The target is a TRL-like family protein from Leptospira: MMISLYYKTNFPKFWTRNLTNKLILHRTLIFTAIACSFLSISCASSGFGTQGLLYEDQKISMMETGLSASKEGIACAKSYLGLLALGDASVESSQNNGNIREIASIELETYNFLGIYAKLCTITKGN

The starting binder is a nanobody (both chains are numbered sequentially): EVQLVESGGGVVQPGGSLRLSCVASRIIVEYYPLAWYRQTPGNQRDWLATIRPSGKLSYADSVKGRFTVSRDNAKNTVYLQMNSLRPEDTALYYCRDYDDNYWGQGTLVTVSS

The two are predicted to dock like this:
Amino acid sequence: MMISLYYKTNFPKFWTRNLTNKLILHRTLIFTAIACSFLSISCASSGFGTQGLLYEDQKISMMETGLSASKEGIACAKSYLGLLALGDASVESSQNNGNIREIASIELETYNFLGIYAKLCTITKGN
Amino acid sequence: EVQLVESGGGVVQPGGSLRLSCVASRIIVEYYPLAWYRQTPGNQRDWLATIRPSGKLSYADSVKGRFTVSRDNAKNTVYLQMNSLRPEDTALYYCRDYDDNYWGQGTLVTVSS
């Protein structure tokens, strides 16, 4: 009788406590997964070249003619926390910024600071 | 709003030297591609030199070896050291921020005997 009463009074508490622990664990796992997902999508990226999560400073040649150049134009696109990508890094914009009529070379430069701020710049040289 | 203020212009004799300054506000010069340009009346602005965020320097052939770009990140300032000045270097000199497509007001350099 004493064992049966003890078991009855503790069984609901034990079962409820185990269910509560599972719910807390699932909630924690869901929050952790959501947090990890947000951290993953919050990384800024240039979207081009070799990816460096902590730091990126790359130059990538797109076109080279060997012609001399007297002018240079630069146009950049920016990424903030991987959430906003803004700007115009087109060759046309770079060319117009430098008032270039004949392109001698096109080069990309990428920069990333700790995944917080990333930049892709198109550098056009020509005449 | 980005602000670029050029200074250090003046009148100098041929063969002389000047150092121009471009003080930036609302940007950190270390992370922005900045350039020096000059303009004579009736002409478009000519590119002279660029300092990239990486610290890499580019110069137009007309000024290579005579002009030097540097920056002081602590003062948030970019410099153009102009040596062996010639009368054809007489122009209004501008600092440019490519990211915000902003030009400073310019500083006048006159090279005359």
């Amino acid at each position: 009788m004493m064992i049966s009463l003890y078991y009855k009074t503790n069984f609901p508490k034990f079962w409820t406590r185990n269910l509560t622990n599972k719910l807390i664990l699932h909630r924690t796992l869901i929050f952790t997964a959501i947090a990890c997902s947000f951290l993953s999508i919050s990384c800024a990226s240039s979207g081009f070249g070799t990816q460096g999560l902590l730091y990126e400073d790359q130059k990538i040649s797109m076109m080279e003619t060997g012609l001399s150049a007297s002018k240079e134009g630069i146009a950049c696109a920016k990424s903030y926390l991987g959430l906003l990508a803004l700007g115009d890094a087109s060759v046309e914009s770079s060319q117009n910024n430098g008032n270039i009529r004949e392109i001698a070379s096109i080069e990309l430069e990428t920069y990333n600071f700790l995944g917080i701020y990333a930049k892709l710049c198109t550098i056009t040289k020509g005449n | 709003e980005v602000q670029l203020v050029e200074s250090g212009g003046g009148v100098v004799q041929p063969g002389g030297s000047l150092r121009l300054s471009c003080v930036a506000s609302r940007i950190i010069v270390e992370y922005y591609p900045l350039a020096w340009y000059r303009q004579t009346p009736g002409n478009q602005r000519d590119w002279l030199a660029t300092i990239r965020p990486s610290g890499k320097l580019s110069y137009a052939d007309s000024v290579k070896g005579r002009f030097t770009v540097s920056r002081d990140n602590a003062k948030n300032t970019v410099y153009l050291q102009m040596n062996s000045l010639r009368p054809e270097d007489t122009a209004l000199y501008y600092c440019r921020d490519y990211d915000d497509n902003y030009w400073g007001q310019g500083t006048l350099v006159t090279v005359s005997s």

All structures here are computed, and each effect on binding reflects how a model judges the predicted interface, not a measurement.

## Variant 1

What does Y32W/R52H/S54N/K56P do? The binder's Arg52 forms salt bridges with target Glu72 and Glu107, and its Lys56 rests against target Lys59. Tyr32 and Ser54 only graze the target.

Predicted binding is weaker, and the model finds no reliable pose. Histidine is shorter than arginine and mostly uncharged, so lost salt bridges are a plausible cause.

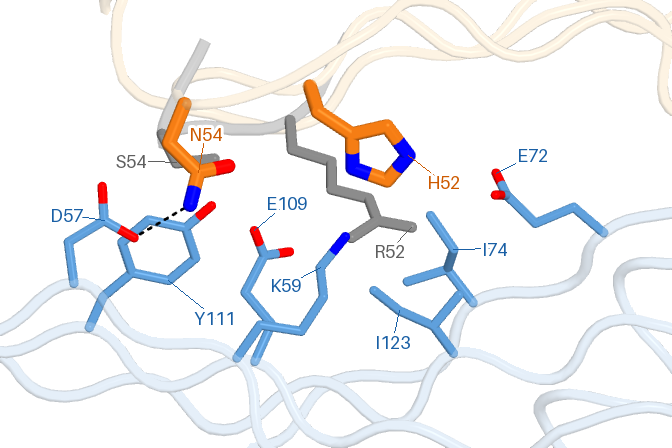
R52H and S54N near target Asp57, Glu72 and Glu109, with old side chains gray, new ones orange and target residues blue. Only one of the repeated predictions is pictured each time, with dashes for its possible hydrogen bonds; the discussion ignores those that don't recur across predictions.

## Variant 2

How does Y32L/R52Y/S54D/K56S fare at the same positions? Besides its salt bridges, the binder's Arg52 lies against target Glu109 and Ile123.

It ranks far worse, with no dependable placement. Removing positive charges and adding a negative one probably suits this glutamate-rich patch poorly.

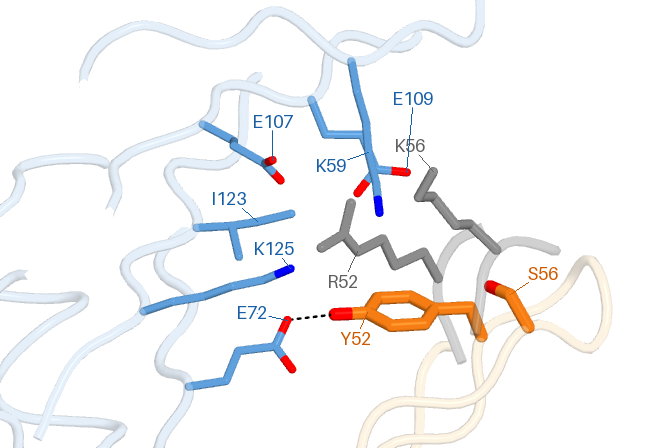
R52Y and K56S near target Lys59, Glu72 and Glu107.

## Variant 3

What follows from R52S/D99E? It alters Arg52 along with CDR3's Asp99, which pairs with target Lys119.

Predicted affinity decreases sharply, and the pose is uncertain. Serine cannot replace arginine's charge, while the longer glutamate may misalign the lysine pairing.

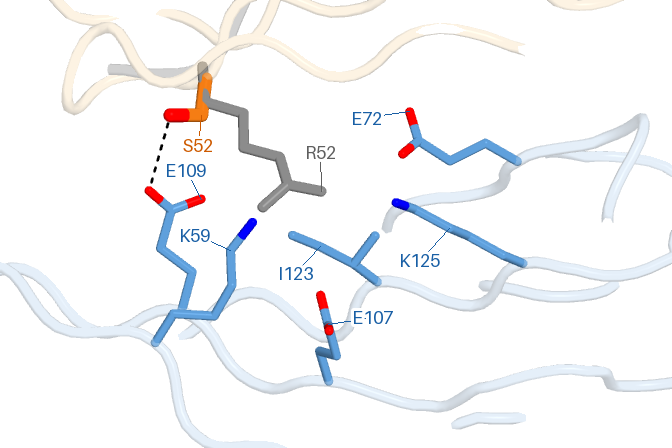
R52S near target Glu72, Glu107 and Glu109.

## Variant 4

And R52S/S54D/R96S/Y98F, which combines CDR2 and CDR3 edits? The binder's Arg96 hydrogen-bonds to the backbone of target Asn97, and its Tyr98 contacts target Ile74.

This falls far behind in the prediction, without a settled pose. Loss of Arg52 is again a suspect, though the other edits may contribute.

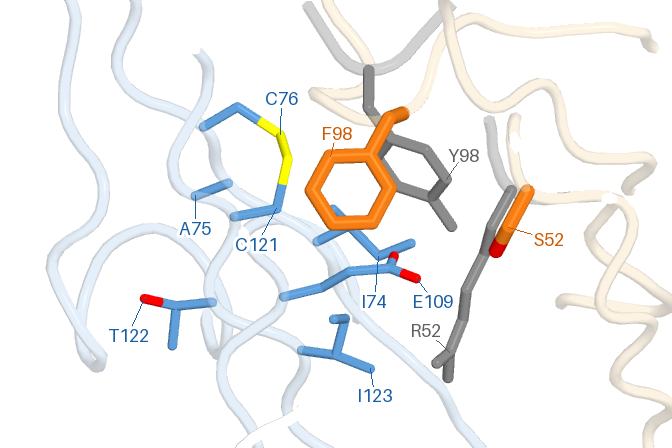
R52S and Y98F, overlaid on the earlier design's pose, near target Ile74, Glu109 and Ile123.

## Variant 5

What happens with Y31F/S54F? In CDR1, Tyr31 makes a backbone hydrogen bond to target Lys119, while in CDR2, Ser54 skims target Asp57 and Glu109.

Predicted binding is much stronger, and this becomes the current lead. Phe31 keeps the backbone bond and meets target Phe113 and Tyr117. Phe54 settles against target Tyr55, Asp57, Tyr111 and Phe113. Covering this aromatic surface likely explains the gain, though neither edit is tested alone.

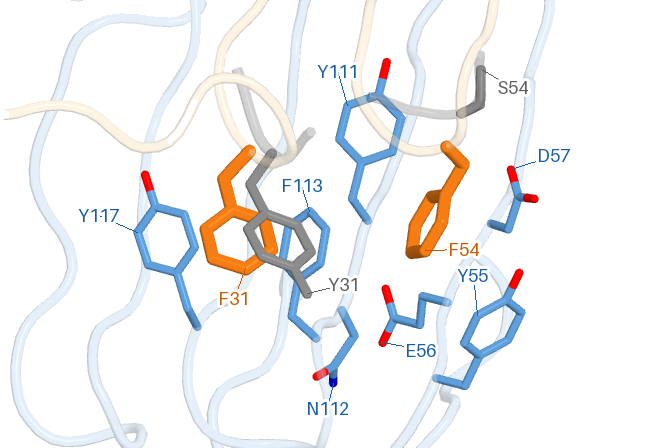
S54F and Y31F near target Tyr55, Tyr111, Phe113 and Tyr117.

## Variant 6

Does P33I/L57T change anything? The binder's Pro33 sits on target Ile74, and its Leu57 has no consistent partner.

The pair is predicted to be neutral and is not kept. Ile33 touches target Cys121 instead, and Thr57 stays free. New contacts, including framework ones with target Asn97 and Asn99, may offset the packing that the binder's Arg52 loses.

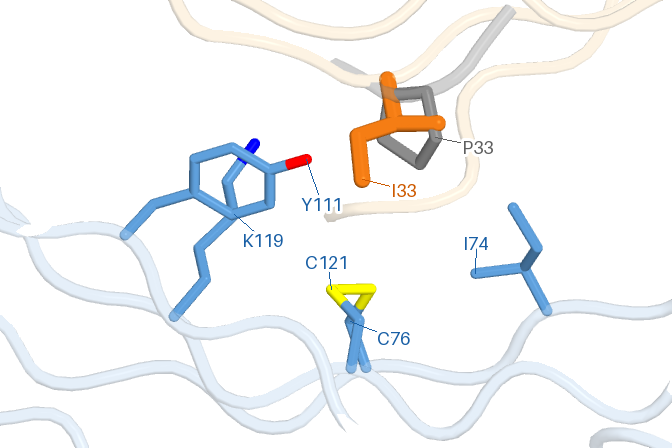
P33I near target Ile74 and Cys121.

## Variant 7

What about F31L/S58N? The current lead's Phe31 lies against target Phe113 and Tyr117, and its Ser58 hydrogen-bonds to target Glu72.

The variant ranks worse. Asn58 preserves the hydrogen bond, but Leu31 no longer reaches target Phe113, suggesting that a ring fits better here.

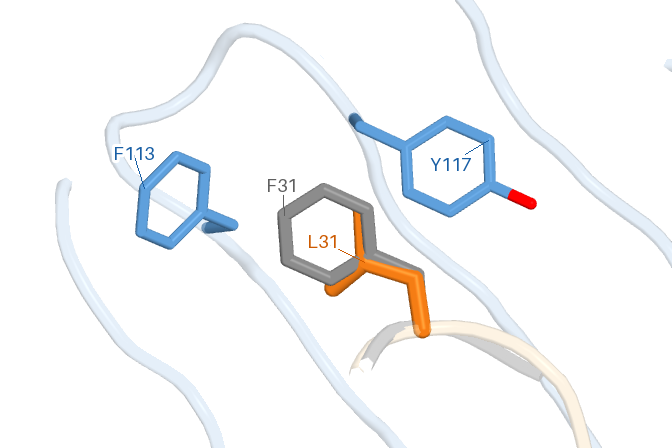
F31L near target Phe113 and Tyr117.

## Variant 8

How does the interface take Y32F/P53D? The binder's Tyr32 brushes target Tyr117 and Lys119, and its Pro53 nestles against target Tyr111 and Phe113.

The edits are predicted to be strongly deleterious. Phe32 remains marginal. Asp53 gains a salt bridge to target Lys119 but loses Phe113, and placing a charge against aromatic rings may cost more than the bridge returns.

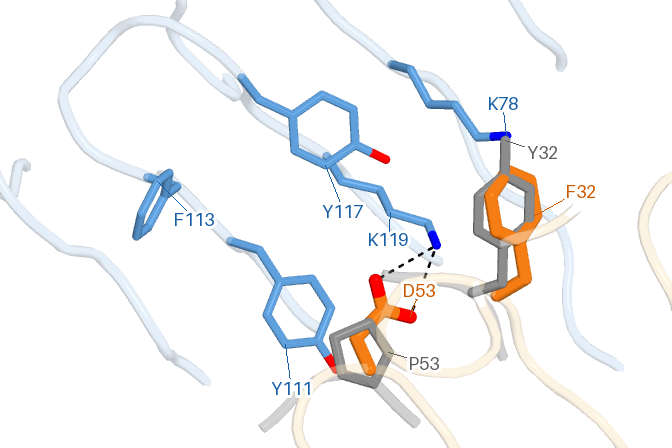
P53D and Y32F near target Tyr111, Phe113 and Lys119.

## Variant 9

Where does R52Q/F54V/R96N/Y98Q land? In the current lead, Arg52 pairs with target Glu109 and Phe54 covers the aromatic patch. Arg96 and Tyr98 hydrogen-bond to the target backbone at Asn97 and Glu72, respectively.

It lands far behind in the prediction, with no trustworthy pose. Charge and packing surface are removed together, so the cause cannot be singled out.

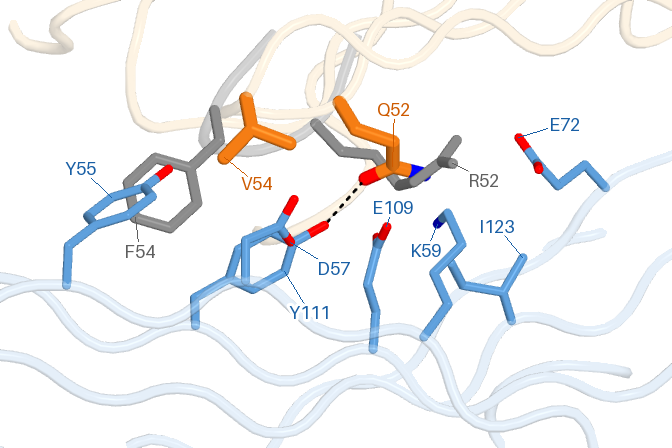
R52Q and F54V near target Tyr55, Glu109 and Tyr111.

## Variant 10

What do the larger side chains of P33W/S58Q bring? They replace Pro33, on target Ile74, and Ser58, bonded to target Glu72.

Predicted affinity drops steeply, and no clear binding mode emerges. Tryptophan may be too bulky where isoleucine is tolerated, or glutamine too long.

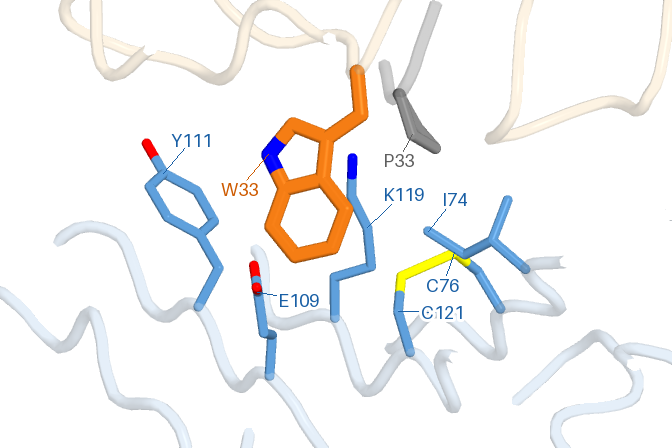
P33W near target Ile74, Tyr111 and Cys121.

## Variant 11

What is the effect of P53K/R96Y/Y98N/D99E? The binder's Pro53 contacts the target's aromatic patch, Arg96 its Asn97 and Tyr98 its Ile74. Asp99 bridges target Lys78 and Lys119.

It ranks much worse and cannot be placed with confidence. A charge at position 53 may again be unwelcome, but CDR3 is heavily altered too.

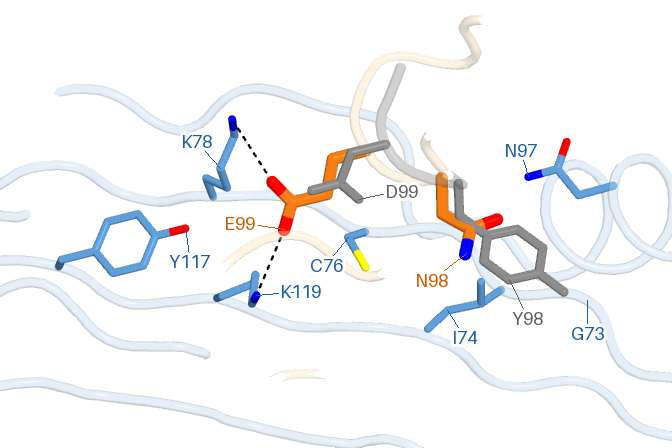
D99E and Y98N near target Ile74, Lys78 and Lys119.

## Variant 12

How does R52F/S58G compare? The binder's Arg52 pairs with target Glu109 and lies along Ile74 and Ile123, while its Ser58 bonds to target Glu72.

Predicted binding is far weaker, with the pose unresolved. Phenylalanine could supply packing, but neither new side chain offers the glutamates a polar partner.

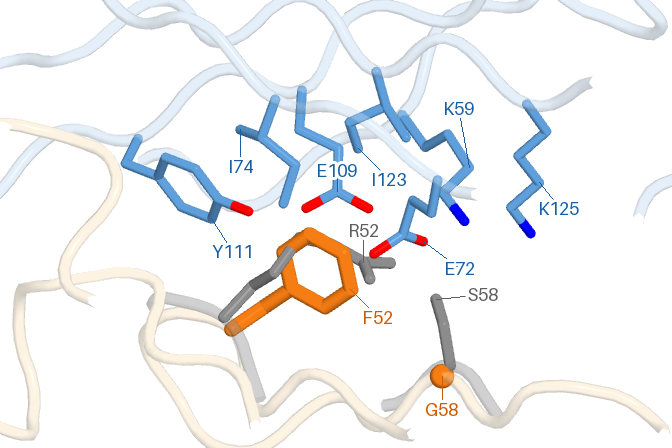
R52F and S58G near target Glu72, Ile74 and Glu109.

## Variant 13

What comes of P33V/F54R? The binder's Pro33 touches target Ile74, and its Phe54 spans target Tyr55, Asp57, Tyr111 and Phe113.

This comes out ahead in the prediction and becomes the current lead. Val33 holds the Ile74 contact. Arg54 retains much of the packing, adding a salt bridge to target Asp57 and hydrogen bonds to the target backbone at Glu56 and Asn112. A long, positively tipped side chain seems to suit this mixed surface, although Val33 may share the credit.

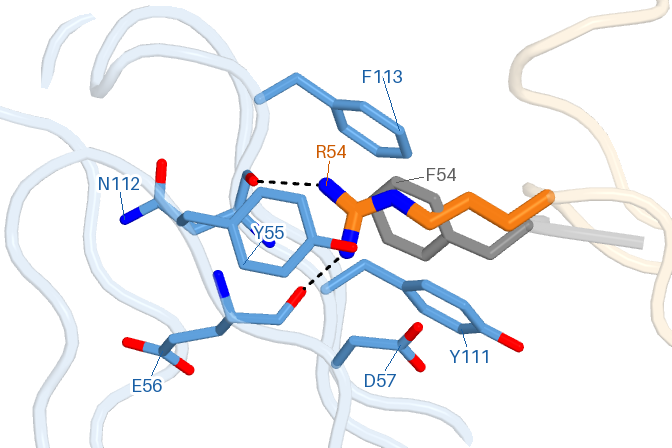
F54R near target Glu56, Asp57, Asn112 and Phe113.

## Variant 14

What about F31Y/Y32W/V33I/R96H? In CDR1, Phe31 contacts target Phe113 and Tyr117, Tyr32 hardly reaches target Lys119, and Val33 rests on target Ile74. Arg96 bonds to the backbone of target Asn97.

Predicted affinity increases, giving a new current lead. Tyr31 keeps target Phe113, Trp32 takes over Tyr117, and Ile33 meets Tyr111 and Lys119. His96 has no steady partner, but framework Tyr37 bonds to target Asn97, and Gln44 and Arg45 reach target Asn99. Fuller CDR1 packing may be responsible, though no edit is isolated.

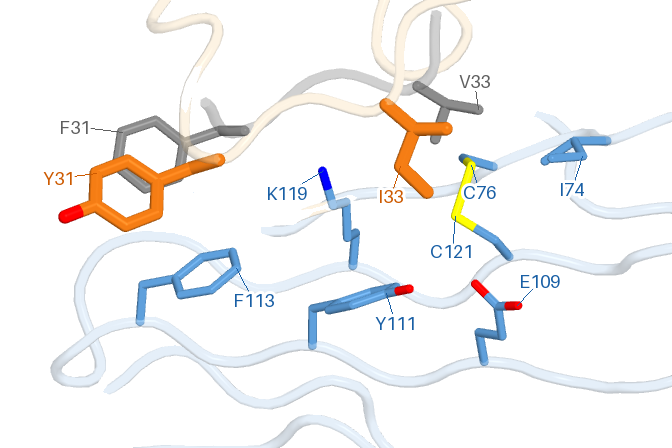
V33I and F31Y near target Tyr111, Phe113 and Lys119.

## Variant 15

Does W32Y/S58H make a difference? The binder's Trp32 leans on target Tyr117, and its Ser58 hydrogen-bonds to target Glu72.

It ranks worse. Tyr32 still meets Tyr117, but His58 touches Glu72 without the hydrogen bond, and the binder's Ile33 slips off target Tyr111. Either loss could matter.

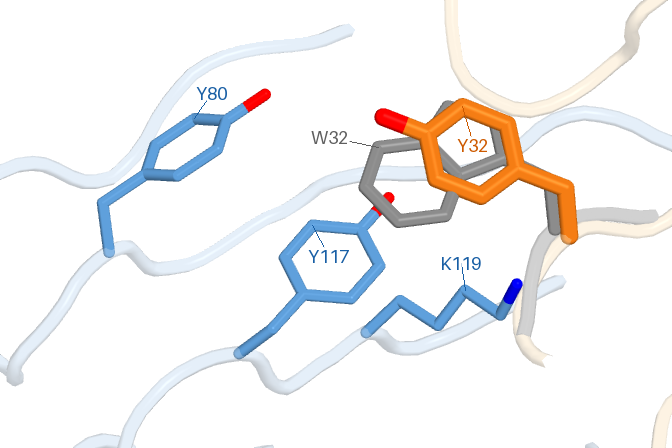
W32Y near target Tyr117 and Lys119.

## Variant 16

How does Y98D/D100Q affect CDR3? Tyr98 covers target Ile74, and Asp100 forms a salt bridge with target Lys78.

The change is predicted to be highly deleterious. Asp98 reaches target Cys76, Lys78 and Lys119 but leaves Ile74, and Gln100 has no lasting contact. A new salt bridge to Lys119 apparently cannot compensate for the lost ring and Lys78 pairing.

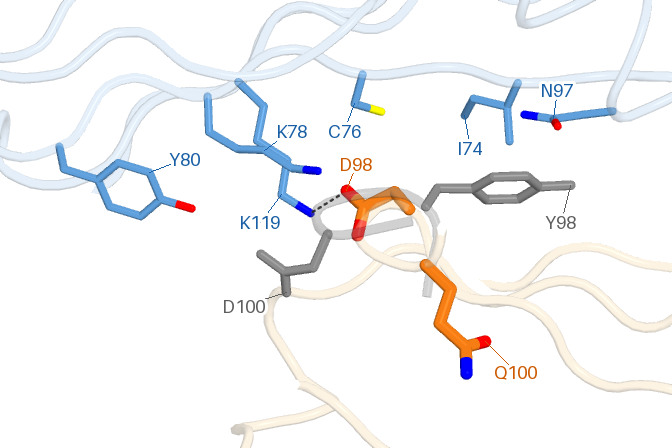
Y98D and D100Q near target Ile74, Lys78 and Lys119.

## Variant 17

What results from Y31H/K56S/D99A/D100S? The binder's Tyr31 contacts target Phe113. Its Lys56, Asp99 and Asp100 pair with target Asp57, Lys119 and Lys78, respectively.

The prediction puts it far behind, with no convincing pose. Removing charge pairs from both CDR2 and CDR3 is the likely reason.

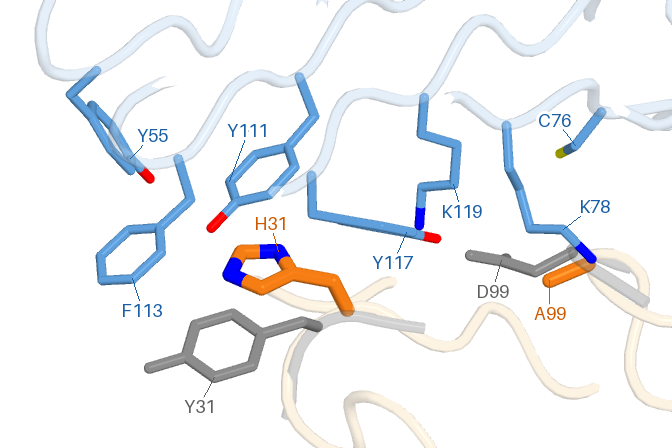
D99A and Y31H near target Lys78, Phe113 and Lys119.

## Variant 18

And I28P/R52G/R54S/K56G? The binder's Ile28 makes no steady contact, its Arg52 pairs with target Glu72 and Glu109, and its Arg54 and Lys56 both pair with target Asp57.

Predicted binding is much weaker, and the placement is unreliable. CDR2 loses its positive charges, and the glycines may also loosen the loop.

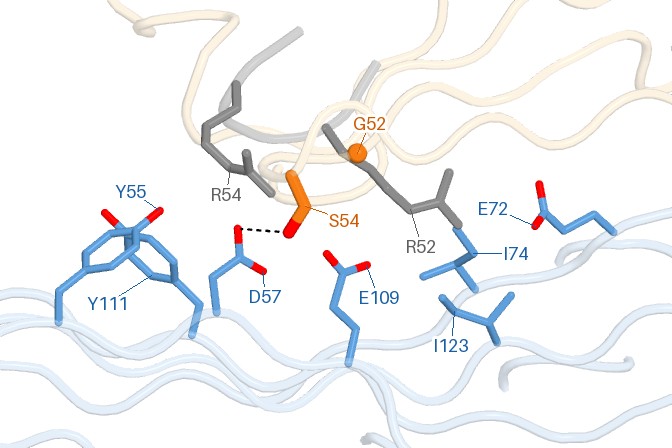
R52G and R54S near target Asp57, Glu72 and Glu109.

## What does this target want from a binder?

Variant 14 is the best overall, with a confidently modelled interface, and it ranks far better than the start. Its net edits are Y32W/P33I/S54R/R96H: EVQLVESGGGVVQPGGSLRLSCVASRIIVEYWILAWYRQTPGNQRDWLATIRPRGKLSYADSVKGRFTVSRDNAKNTVYLQMNSLRPEDTALYYCHDYDDNYWGQGTLVTVSS

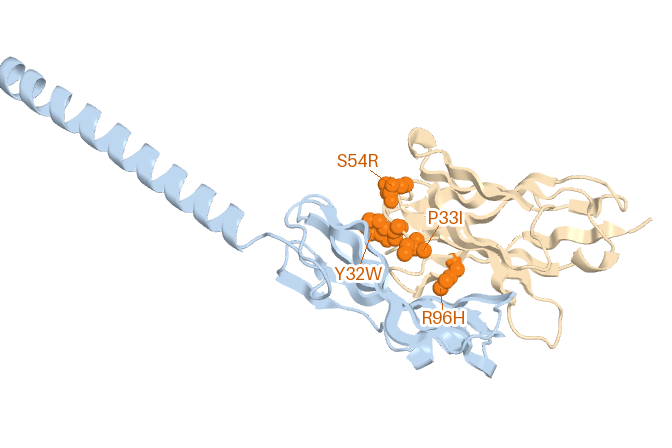
The final complex, with the target pale blue, the binder pale orange and side chains that differ from the start as orange spheres.

The predictions favor matching charge in CDR2 and CDR3. The binder's Arg52 faces target Glu72 and Glu109, and its Arg54 and Lys56 face Asp57. Its Asp99 and Asp100 meet target Lys119 and Lys78. Small hydroxyl side chains, Thr50 and Ser58, also bond to target Glu72.

They also favor covering target Tyr111, Phe113 and Tyr117 with aromatic rings at binder positions 31 and 32, a branched hydrophobic residue at 33 and proline at 53. The binder's Tyr98 covers target Ile74, and its framework Trp47 rests on target Lys71 and Glu72.

The predictions argue against replacing Arg52 or the CDR3 aspartates, putting a charge at 53, placing tryptophan at 33, enlarging Ser58 or removing the ring at 98. Because every variant combines edits, these preferences are inferences from the overall pattern.